The starting design is an 89-residue minibinder with two main helices and a long, highly charged tail. It has no well-defined pose on its target, an ASCH domain-containing protein from Cyclobacteriaceae. All structures and binding effects described here are computed, and none has been measured.

Target sequence: MLLGFKKQFTGPILDGTKIFTIREKRKIEPKIGEKLHMYSGLRTKHTELISKEHTLTGIQTVNMLVSKSINRLKVVIYVDDSCLTETQLKMFIQSDGFENIEEFSDFWLEGIFYNKYGYRSIVKNNFVMYHWTGFRF

Starting binder sequence: QNDLNKQILKILKLFMQLMKSELEEMASSGSKGSKEEFKEFMKAMAPEFPFILQEAIKKQNKKDDDDDDFRDREDFDDEKKKKKKKKSQ

Computed backbone of the complex, before any changes:
Amino acid sequence: MLLGFKKQFTGPILDGTKIFTIREKRKIEPKIGEKLHMYSGLRTKHTELISKEHTLTGIQTVNMLVSKSINRLKVVIYVDDSCLTETQLKMFIQSDGFENIEEFSDFWLEGIFYNKYGYRSIVKNNFVMYHWTGFRF
Amino acid sequence: QNDLNKQILKILKLFMQLMKSELEEMASSGSKGSKEEFKEFMKAMAPEFPFILQEAIKKQNKKDDDDDDFRDREDFDDEKKKKKKKKSQ
Repeated sequence: MLLGFKKQFTGPILDGTKIFTIREKRKIEPKIGEKLHMYSGLRTKHTELISKEHTLTGIQTVNMLVSKSINRLKVVIYVDDSCLTETQLKMFIQSDGFENIEEFSDFWLEGIFYNKYGYRSIVKNNFVMYHWTGFRF
Repeated sequence: QNDLNKQILKILKLFMQLMKSELEEMASSGSKGSKEEFKEFMKAMAPEFPFILQEAIKKQNKKDDDDDDFRDREDFDDEKKKKKKKKSQ
């Protein structure tokens, strides 16, 4: 299985901080035990190998909503149809390779403009987690 | 059709959980200021909900016509940035 990542995730992948990736669900899902080939800058002149040492260990469903204004930031995540608690959400964000909820939210809200009420919001449904450790929610 | 209904329900659950989170925050603060803040949040979010739902439905219908299994936010941004730099020269 070929996986491309932004350069910011190279460090977290290599130091073991980032232990899964969030992707849109495929028509044909990969099989458990399939090798993961992780690159940055995939399909560009600057393609760099991150790691080939990991295998797919699990798949969990993800649905999420991110909503941000000047004074408020709300993130709602369901994993396998169960809503994450505040503690689980913090673990999710850190285990996805982000330092905090603001960084996580800005990543997913990129290109989303404030509406006339001062909010930026997205919904990501039909997404999955691809795991390469034993960790599960 | 069944698949679409399931996705709509998941989107509705996300929005309801957001509302619950806001209500719990208001209750824990216990102030009139928190009540007014919640009302302003509801005014801002209620009109946006139909657009959020429509965008998610549109994306699901497009999925059946477009097979882009390797595409995600983490890949797309790296490729875009490099193409923009090359073009500005």

Each variant is built on the best design so far, the incumbent, and compared with it. Mutations always refer to the binder.

With E74W, the binder likely ranks alongside the starting design. The mutation replaces an acid in the tail with a large aromatic ring, but neither residue has a reliable placement against the target. The added hydrophobic surface appears insufficient to anchor the binder, and it is not retained.

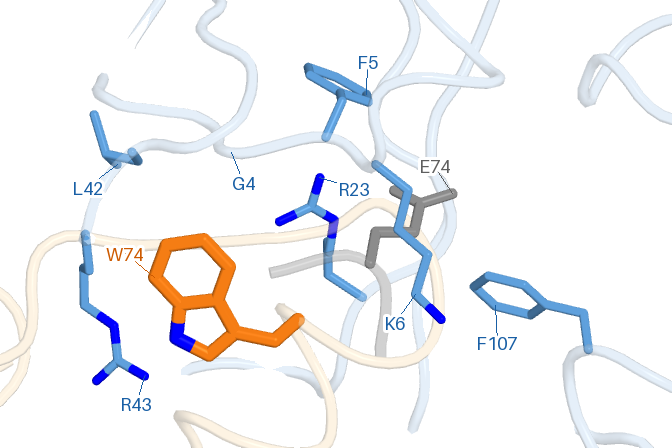
Close-up of E74W near target Lys6, Arg23 and Phe107, with the old side chain in gray, the new one in orange and target residues in blue. Each close-up shows one of several predicted models, with close polar atoms joined by dashes; a bond that most other predictions lack is treated as absent in the text.

If L14Q were made in the first helix, binding would probably be compromised. The pose is uncertain both before and after, so no particular contact accounts for the decline. Exchanging leucine for a polar amide may remove a surface needed for packing, and Leu14 is kept.

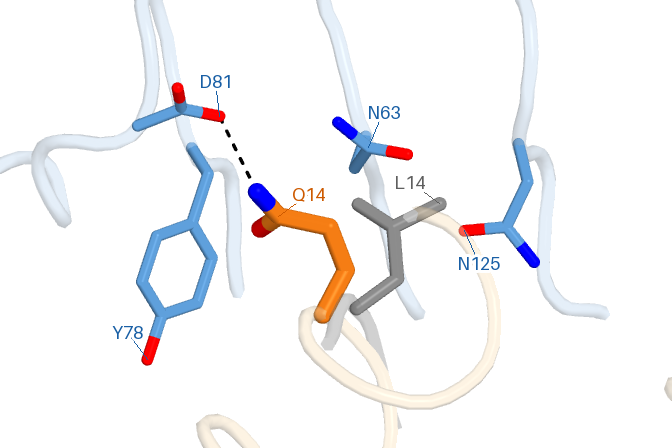
L14Q near target Asn63, Tyr78, Asp81 and Asn125, with the old binder superimposed on the new pose.

I52V, in the second helix, brings no predicted change in binding. Whereas Ile52 has no dependable placement, the slightly smaller valine rests against target Val123. The two hydrophobic side chains are chemically compatible, but the contact yields no advantage and the starting design stands.

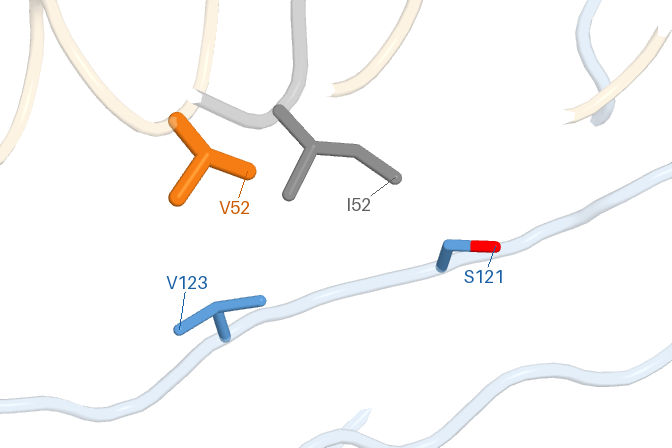
I52V beside target Ser121 and Val123.

With D77A, the binder is expected to rank level with the incumbent. Removing one carboxylate from the acidic stretch of the tail leaves the pose as unresolved as before, and the mutation is set aside.

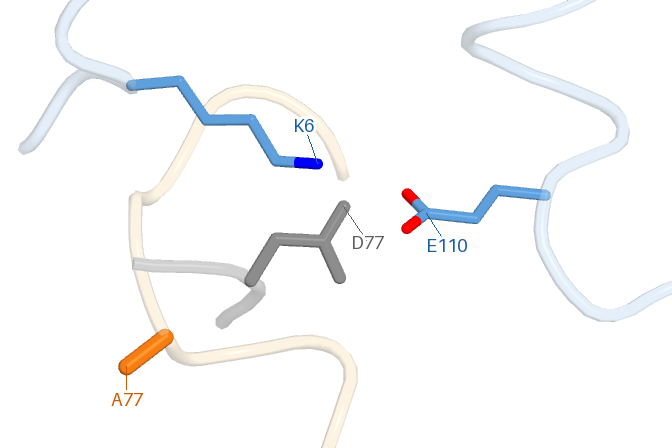
D77A shown with target Lys6 and Glu110.

Were R73S introduced into the tail, binding would probably be unaffected. Arg73 has no settled position on the target, and the short, neutral serine finds no lasting partner. The arginine remains, although its charge seems dispensable here.

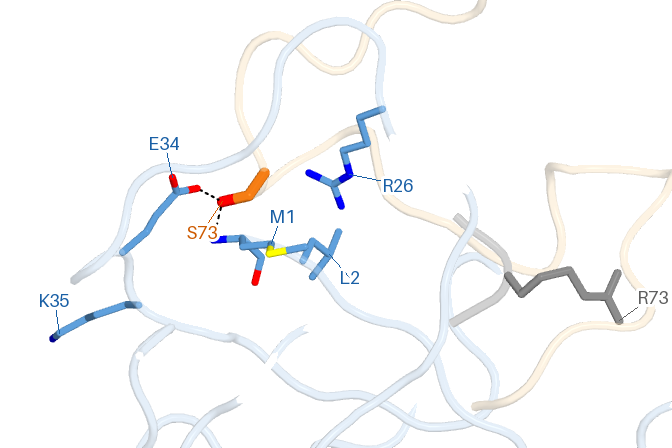
R73S with target Met1, Leu2, Arg26, Glu34 and Lys35, the old binder overlaid on the new pose.

K43I, D72N and D78N together produce no appreciable change in modelled binding. The first makes a position in the second helix hydrophobic, while the others neutralize tail acids with little change in shape. The pose stays uncertain, and none of the three is adopted.

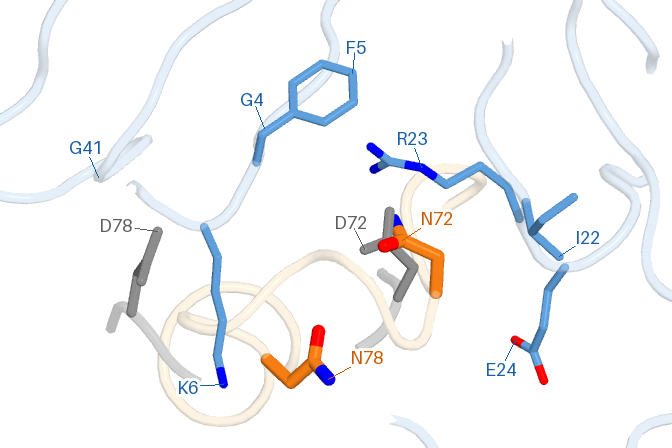
D72N and D78N with target residues including Lys6, Arg23 and Glu24.

With R73M, the binder again likely ranks beside the incumbent. The previously unplaced position now lies against target Gly4 and Arg23, which an uncharged methionine can approach without repulsion. This packing brings no evident benefit, and the starting design is still the incumbent.

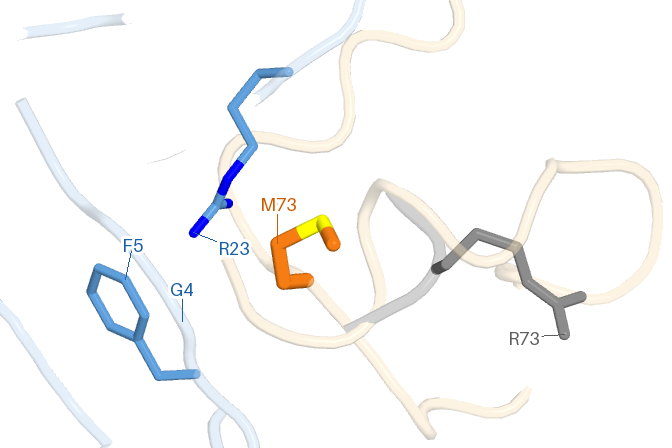
R73M near target Gly4, Phe5 and Arg23, with the old binder fitted onto the new pose.

If K13R were made in the first helix, binding would probably be improved. In place of a lysine with no defined pose, Arg13 packs against target Tyr78 and forms a salt bridge with target Asp81. Since both residues are positive, the gain presumably comes from arginine's reach and its flat guanidinium group, which can lie against an aromatic ring while donating hydrogen bonds to a carboxylate. This variant becomes the incumbent.

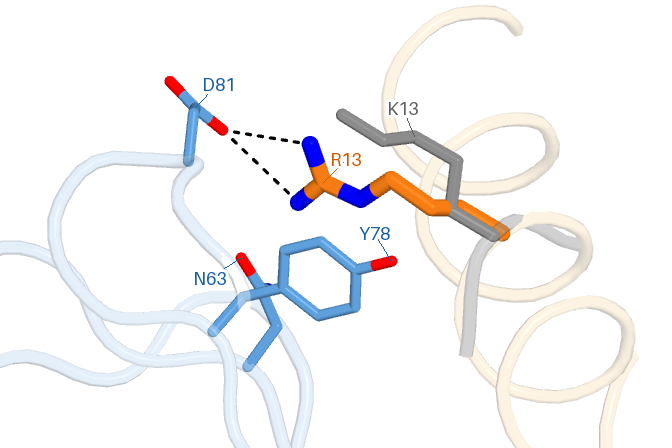
K13R with target Asn63, Tyr78 and Asp81.

A56V, in the second helix, leaves predicted binding where it was. Neither alanine nor valine keeps hold of the target, although the pose moves. Binder Lys43 meets target Tyr117, binder Glu74 gains packing on target Phe9 and a salt bridge with target Arg23, and binder Lys59 leaves the like charge of target Lys124. These plausible improvements bring no net gain, so Ala56 stays.

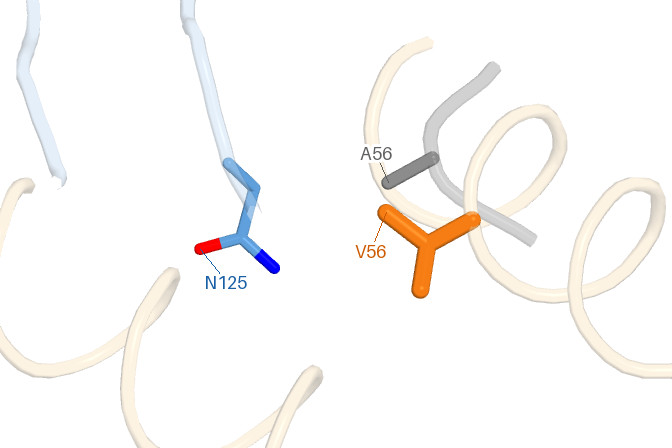
A56V shown with target Asn125.

With E37H, F41Q and D75G, the binder is predicted to rank alongside the incumbent. In the second helix, His37 replaces a salt bridge to target Arg72 with a hydrogen bond and packing, while Gln41 preserves the packing on target Tyr119 and adds a hydrogen bond. In the tail, Asp75 lies against target Phe5, whereas glycine only grazes that region.

As the pose adjusts, binder Glu74 makes a backbone hydrogen bond with target Lys6 and packs on target Phe9 and Ile22, but binder Phe15 loses target Leu65. Gains and losses may cancel, and the set is not carried forward.

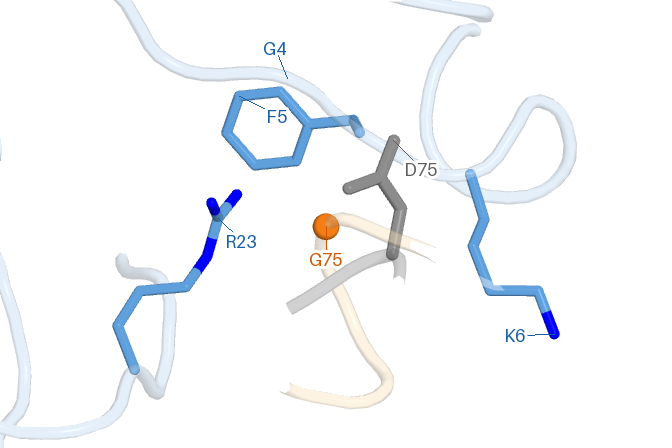
D75G beside target Gly4, Phe5, Lys6 and Arg23.

If K84L were made near the end of the tail, binding would probably be unchanged. Neither side chain engages the target steadily, so leucine has no surface to bury itself against. A shift in pose again separates binder Lys59 from target Lys124, without apparent benefit, and Lys84 is kept.

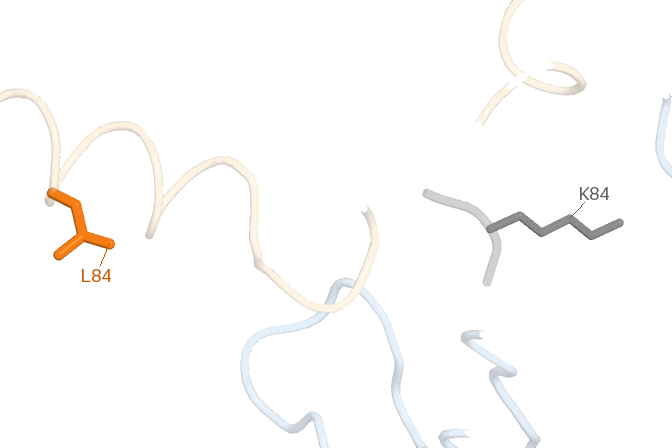
K84L, with the old binder overlaid on the new pose and no target residue near enough to draw.

R13D makes for a much worse binder in the prediction. The packing on target Tyr78 and the salt bridge with target Asp81 disappear, along with any well-defined pose. Aspartate is short and would bring a negative charge toward another carboxylate, which probably explains the size of the loss. Arg13 is retained.

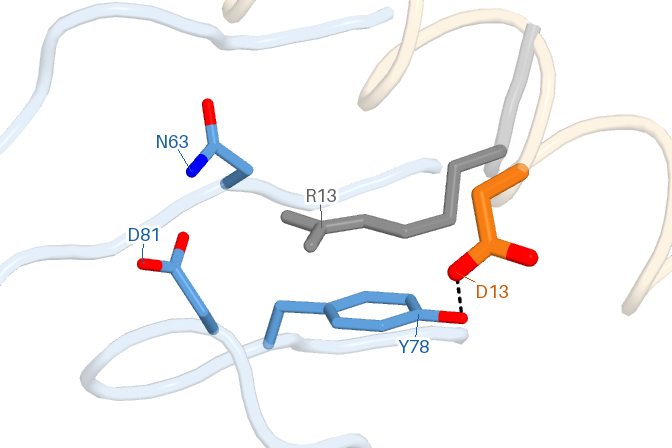
R13D with target Asn63, Tyr78 and Asp81.

With F38L, in the second helix, the binder likely holds the same rank as the incumbent. Neither the ring nor the smaller leucine makes sustained contact with the target. Binder Phe15 loses its packing on target Leu65, at no evident cost, and the mutation is left behind.

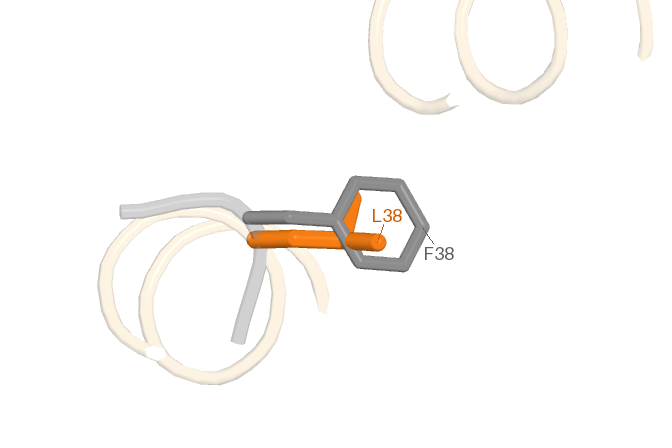
F38L, with no target residue close enough to be shown.

Were the charge reversal R73E made, binding would probably stay as it is. Arg73 only brushes target Arg23, whereas glutamate lies against target Arg43 in a shifted pose that also parts binder Lys59 from target Lys124. As serine, methionine and glutamate all fare much like arginine, this position seems undemanding. The incumbent is unchanged.

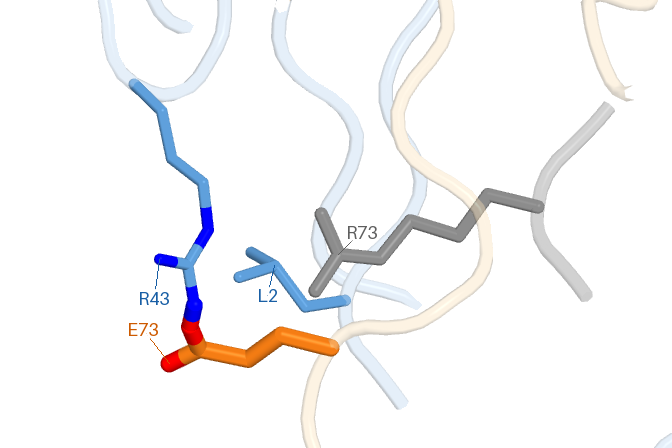
R73E near target Leu2 and Arg43, with the old binder superimposed on the new pose.

E74Q gives no computed change in binding. Glutamate makes only glancing contact with target Gly4, Phe5 and Arg23, and after a shift in pose its neutral counterpart is just as loosely held near target Gly4, Lys6 and Arg23. The charge appears to contribute little in this design, and the mutation is not taken up.

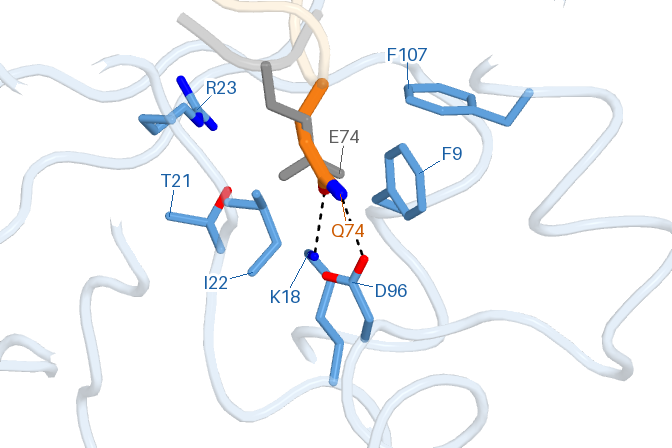
E74Q with target residues including Phe9, Lys18, Thr21, Arg23 and Phe107.

With R13Q, F70Y and K84F, the binder likely ranks below the incumbent. The pose moves, and Gln13 still packs on target Tyr78 but cannot form the salt bridge with target Asp81. Tail positions 70 and 84 have no persistent contact before or after. The decline is consistent with a need for that salt bridge, although the three effects cannot be separated. All three mutations are discarded.

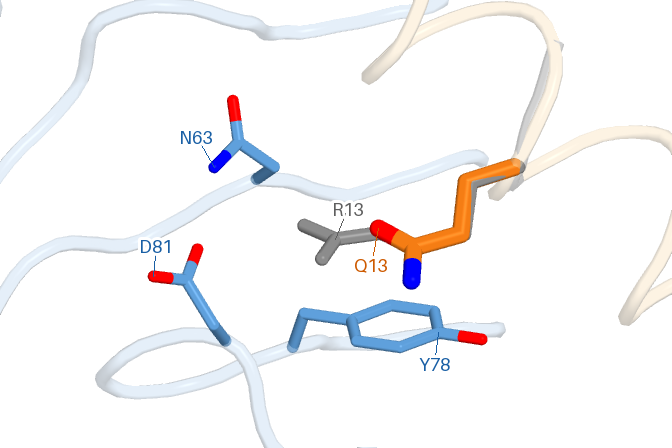
R13Q beside target Asn63, Tyr78 and Asp81.

If K10A were made in the first helix, binding would probably be unaltered. Lys10 also forms a salt bridge with target Asp81, whereas alanine merely skims target Asn63; elsewhere, binder Phe70 gains packing on target Leu2. With binder Arg13 still present, the lysine's bridge may be largely redundant. Nothing is gained by removing it, so Lys10 remains.

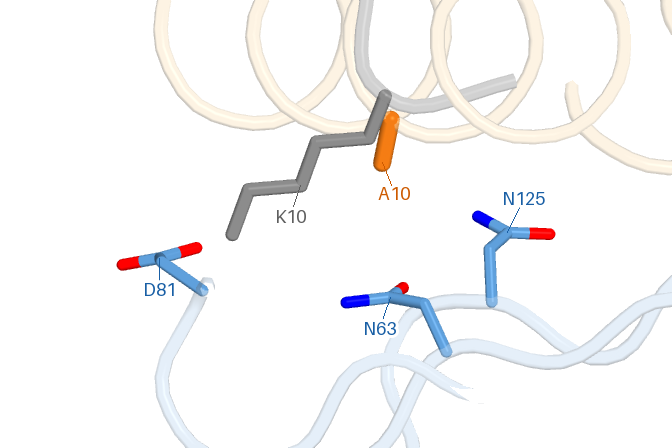
K10A with target Asn63, Asp81 and Asn125.

P47E, in the second helix, yields a better predicted binder. Proline packs only on target Tyr117. In an adjusted pose, glutamate maintains that contact, packs on target Lys116 and forms a salt bridge with it. Charge complementarity with this target loop is a plausible cause, and replacing proline may also steady the helix by restoring a backbone hydrogen-bond donor. The new incumbent carries K13R and P47E.

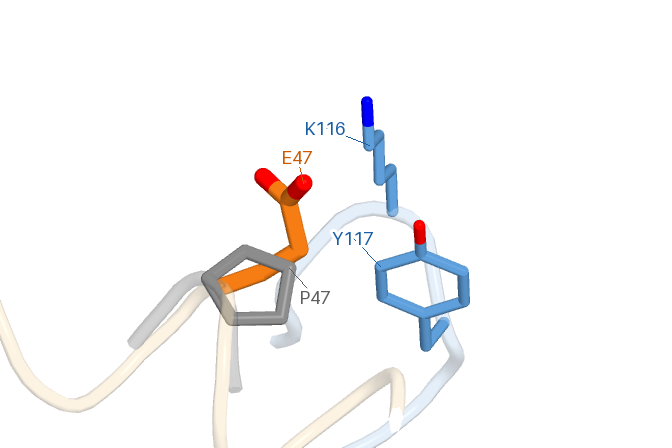
P47E with target Lys116 and Tyr117.

With A44S, I52T and K85R, the binder is predicted to rank far above the incumbent. In the second helix, Ser44 keeps alanine's packing on target Tyr117 and Tyr119, and its small hydroxyl group adds a hydrogen bond to target Asn115. Thr52, branched like isoleucine but more polar, still rests on target Val123. Tail position 85 has no steady partner as either lysine or arginine.

The pose also changes. Binder Leu18 moves from target Val76 to Ser67, binder Glu25 packs on target Arg72, and binder Arg73 packs on target Phe107, while binder Glu47 gives up its packing on target Lys116. The new hydrogen bond and the reseating may both contribute, but no single mutation can be credited. All three are carried forward.

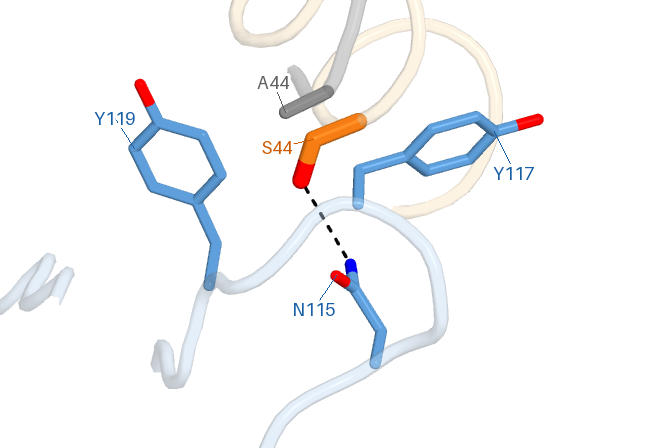
A44S with target Asn115, Tyr117 and Tyr119.

The best design overall thus combines K13R, A44S, P47E, I52T and K85R. It has a well-defined modelled interface and is predicted to bind far better than the starting design.

Final binder sequence: QNDLNKQILKILRLFMQLMKSELEEMASSGSKGSKEEFKEFMKSMAEEFPFTLQEAIKKQNKKDDDDDDFRDREDFDDEKKKKKRKKSQ

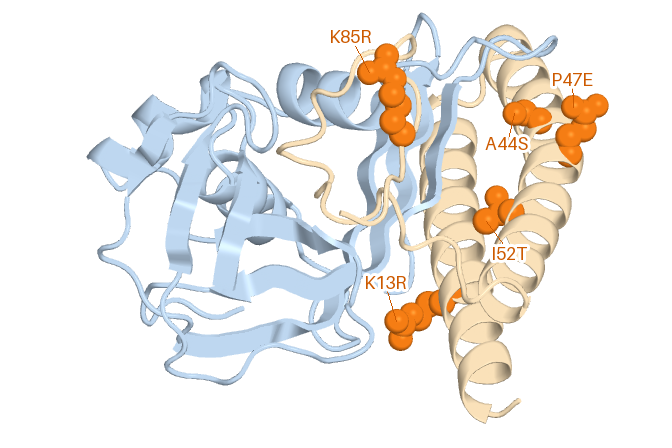
The final complex, with the target in pale blue, the binder in pale orange and side chains that differ from the start as orange spheres.

For this target, the predictions favor a first helix that lays hydrophobic side chains across the strands and places charged ones around them. Binder Leu14, Phe15 and Leu18 gather around target Leu65, with Leu14 also reaching target Val76 and Tyr78. The clearest preference is for arginine at binder position 13, against target Tyr78 and Asp81. Farther along, binder Glu22, Glu25 and Glu37 complement the basic patch formed by target Arg72 and Lys74, although the evidence for these acids is structural only.

On the second helix, the predictions favor an acid at position 47, opposite target Lys116. The best design also has a small hydrogen-bonding residue at 44 for target Asn115, packing from positions 41, 43 and 44 on target Tyr117 and Tyr119, and a branched residue at 52 against target Val123. In the tail, binder Asp72, Glu74 and Asp75 pair with target Arg23, and binder Arg73 lies against target Phe107 and Trp108. These tail contacts merit less weight, since single mutations at 73 and 74 make little predicted difference in earlier designs.

The choices to avoid, according to the predictions, are an acid or other loss of arginine at position 13, a polar residue such as glutamine at 14, and proline at 47. Extra hydrophobic bulk at positions that do not engage the target, such as 56 and 84, offers no expected benefit.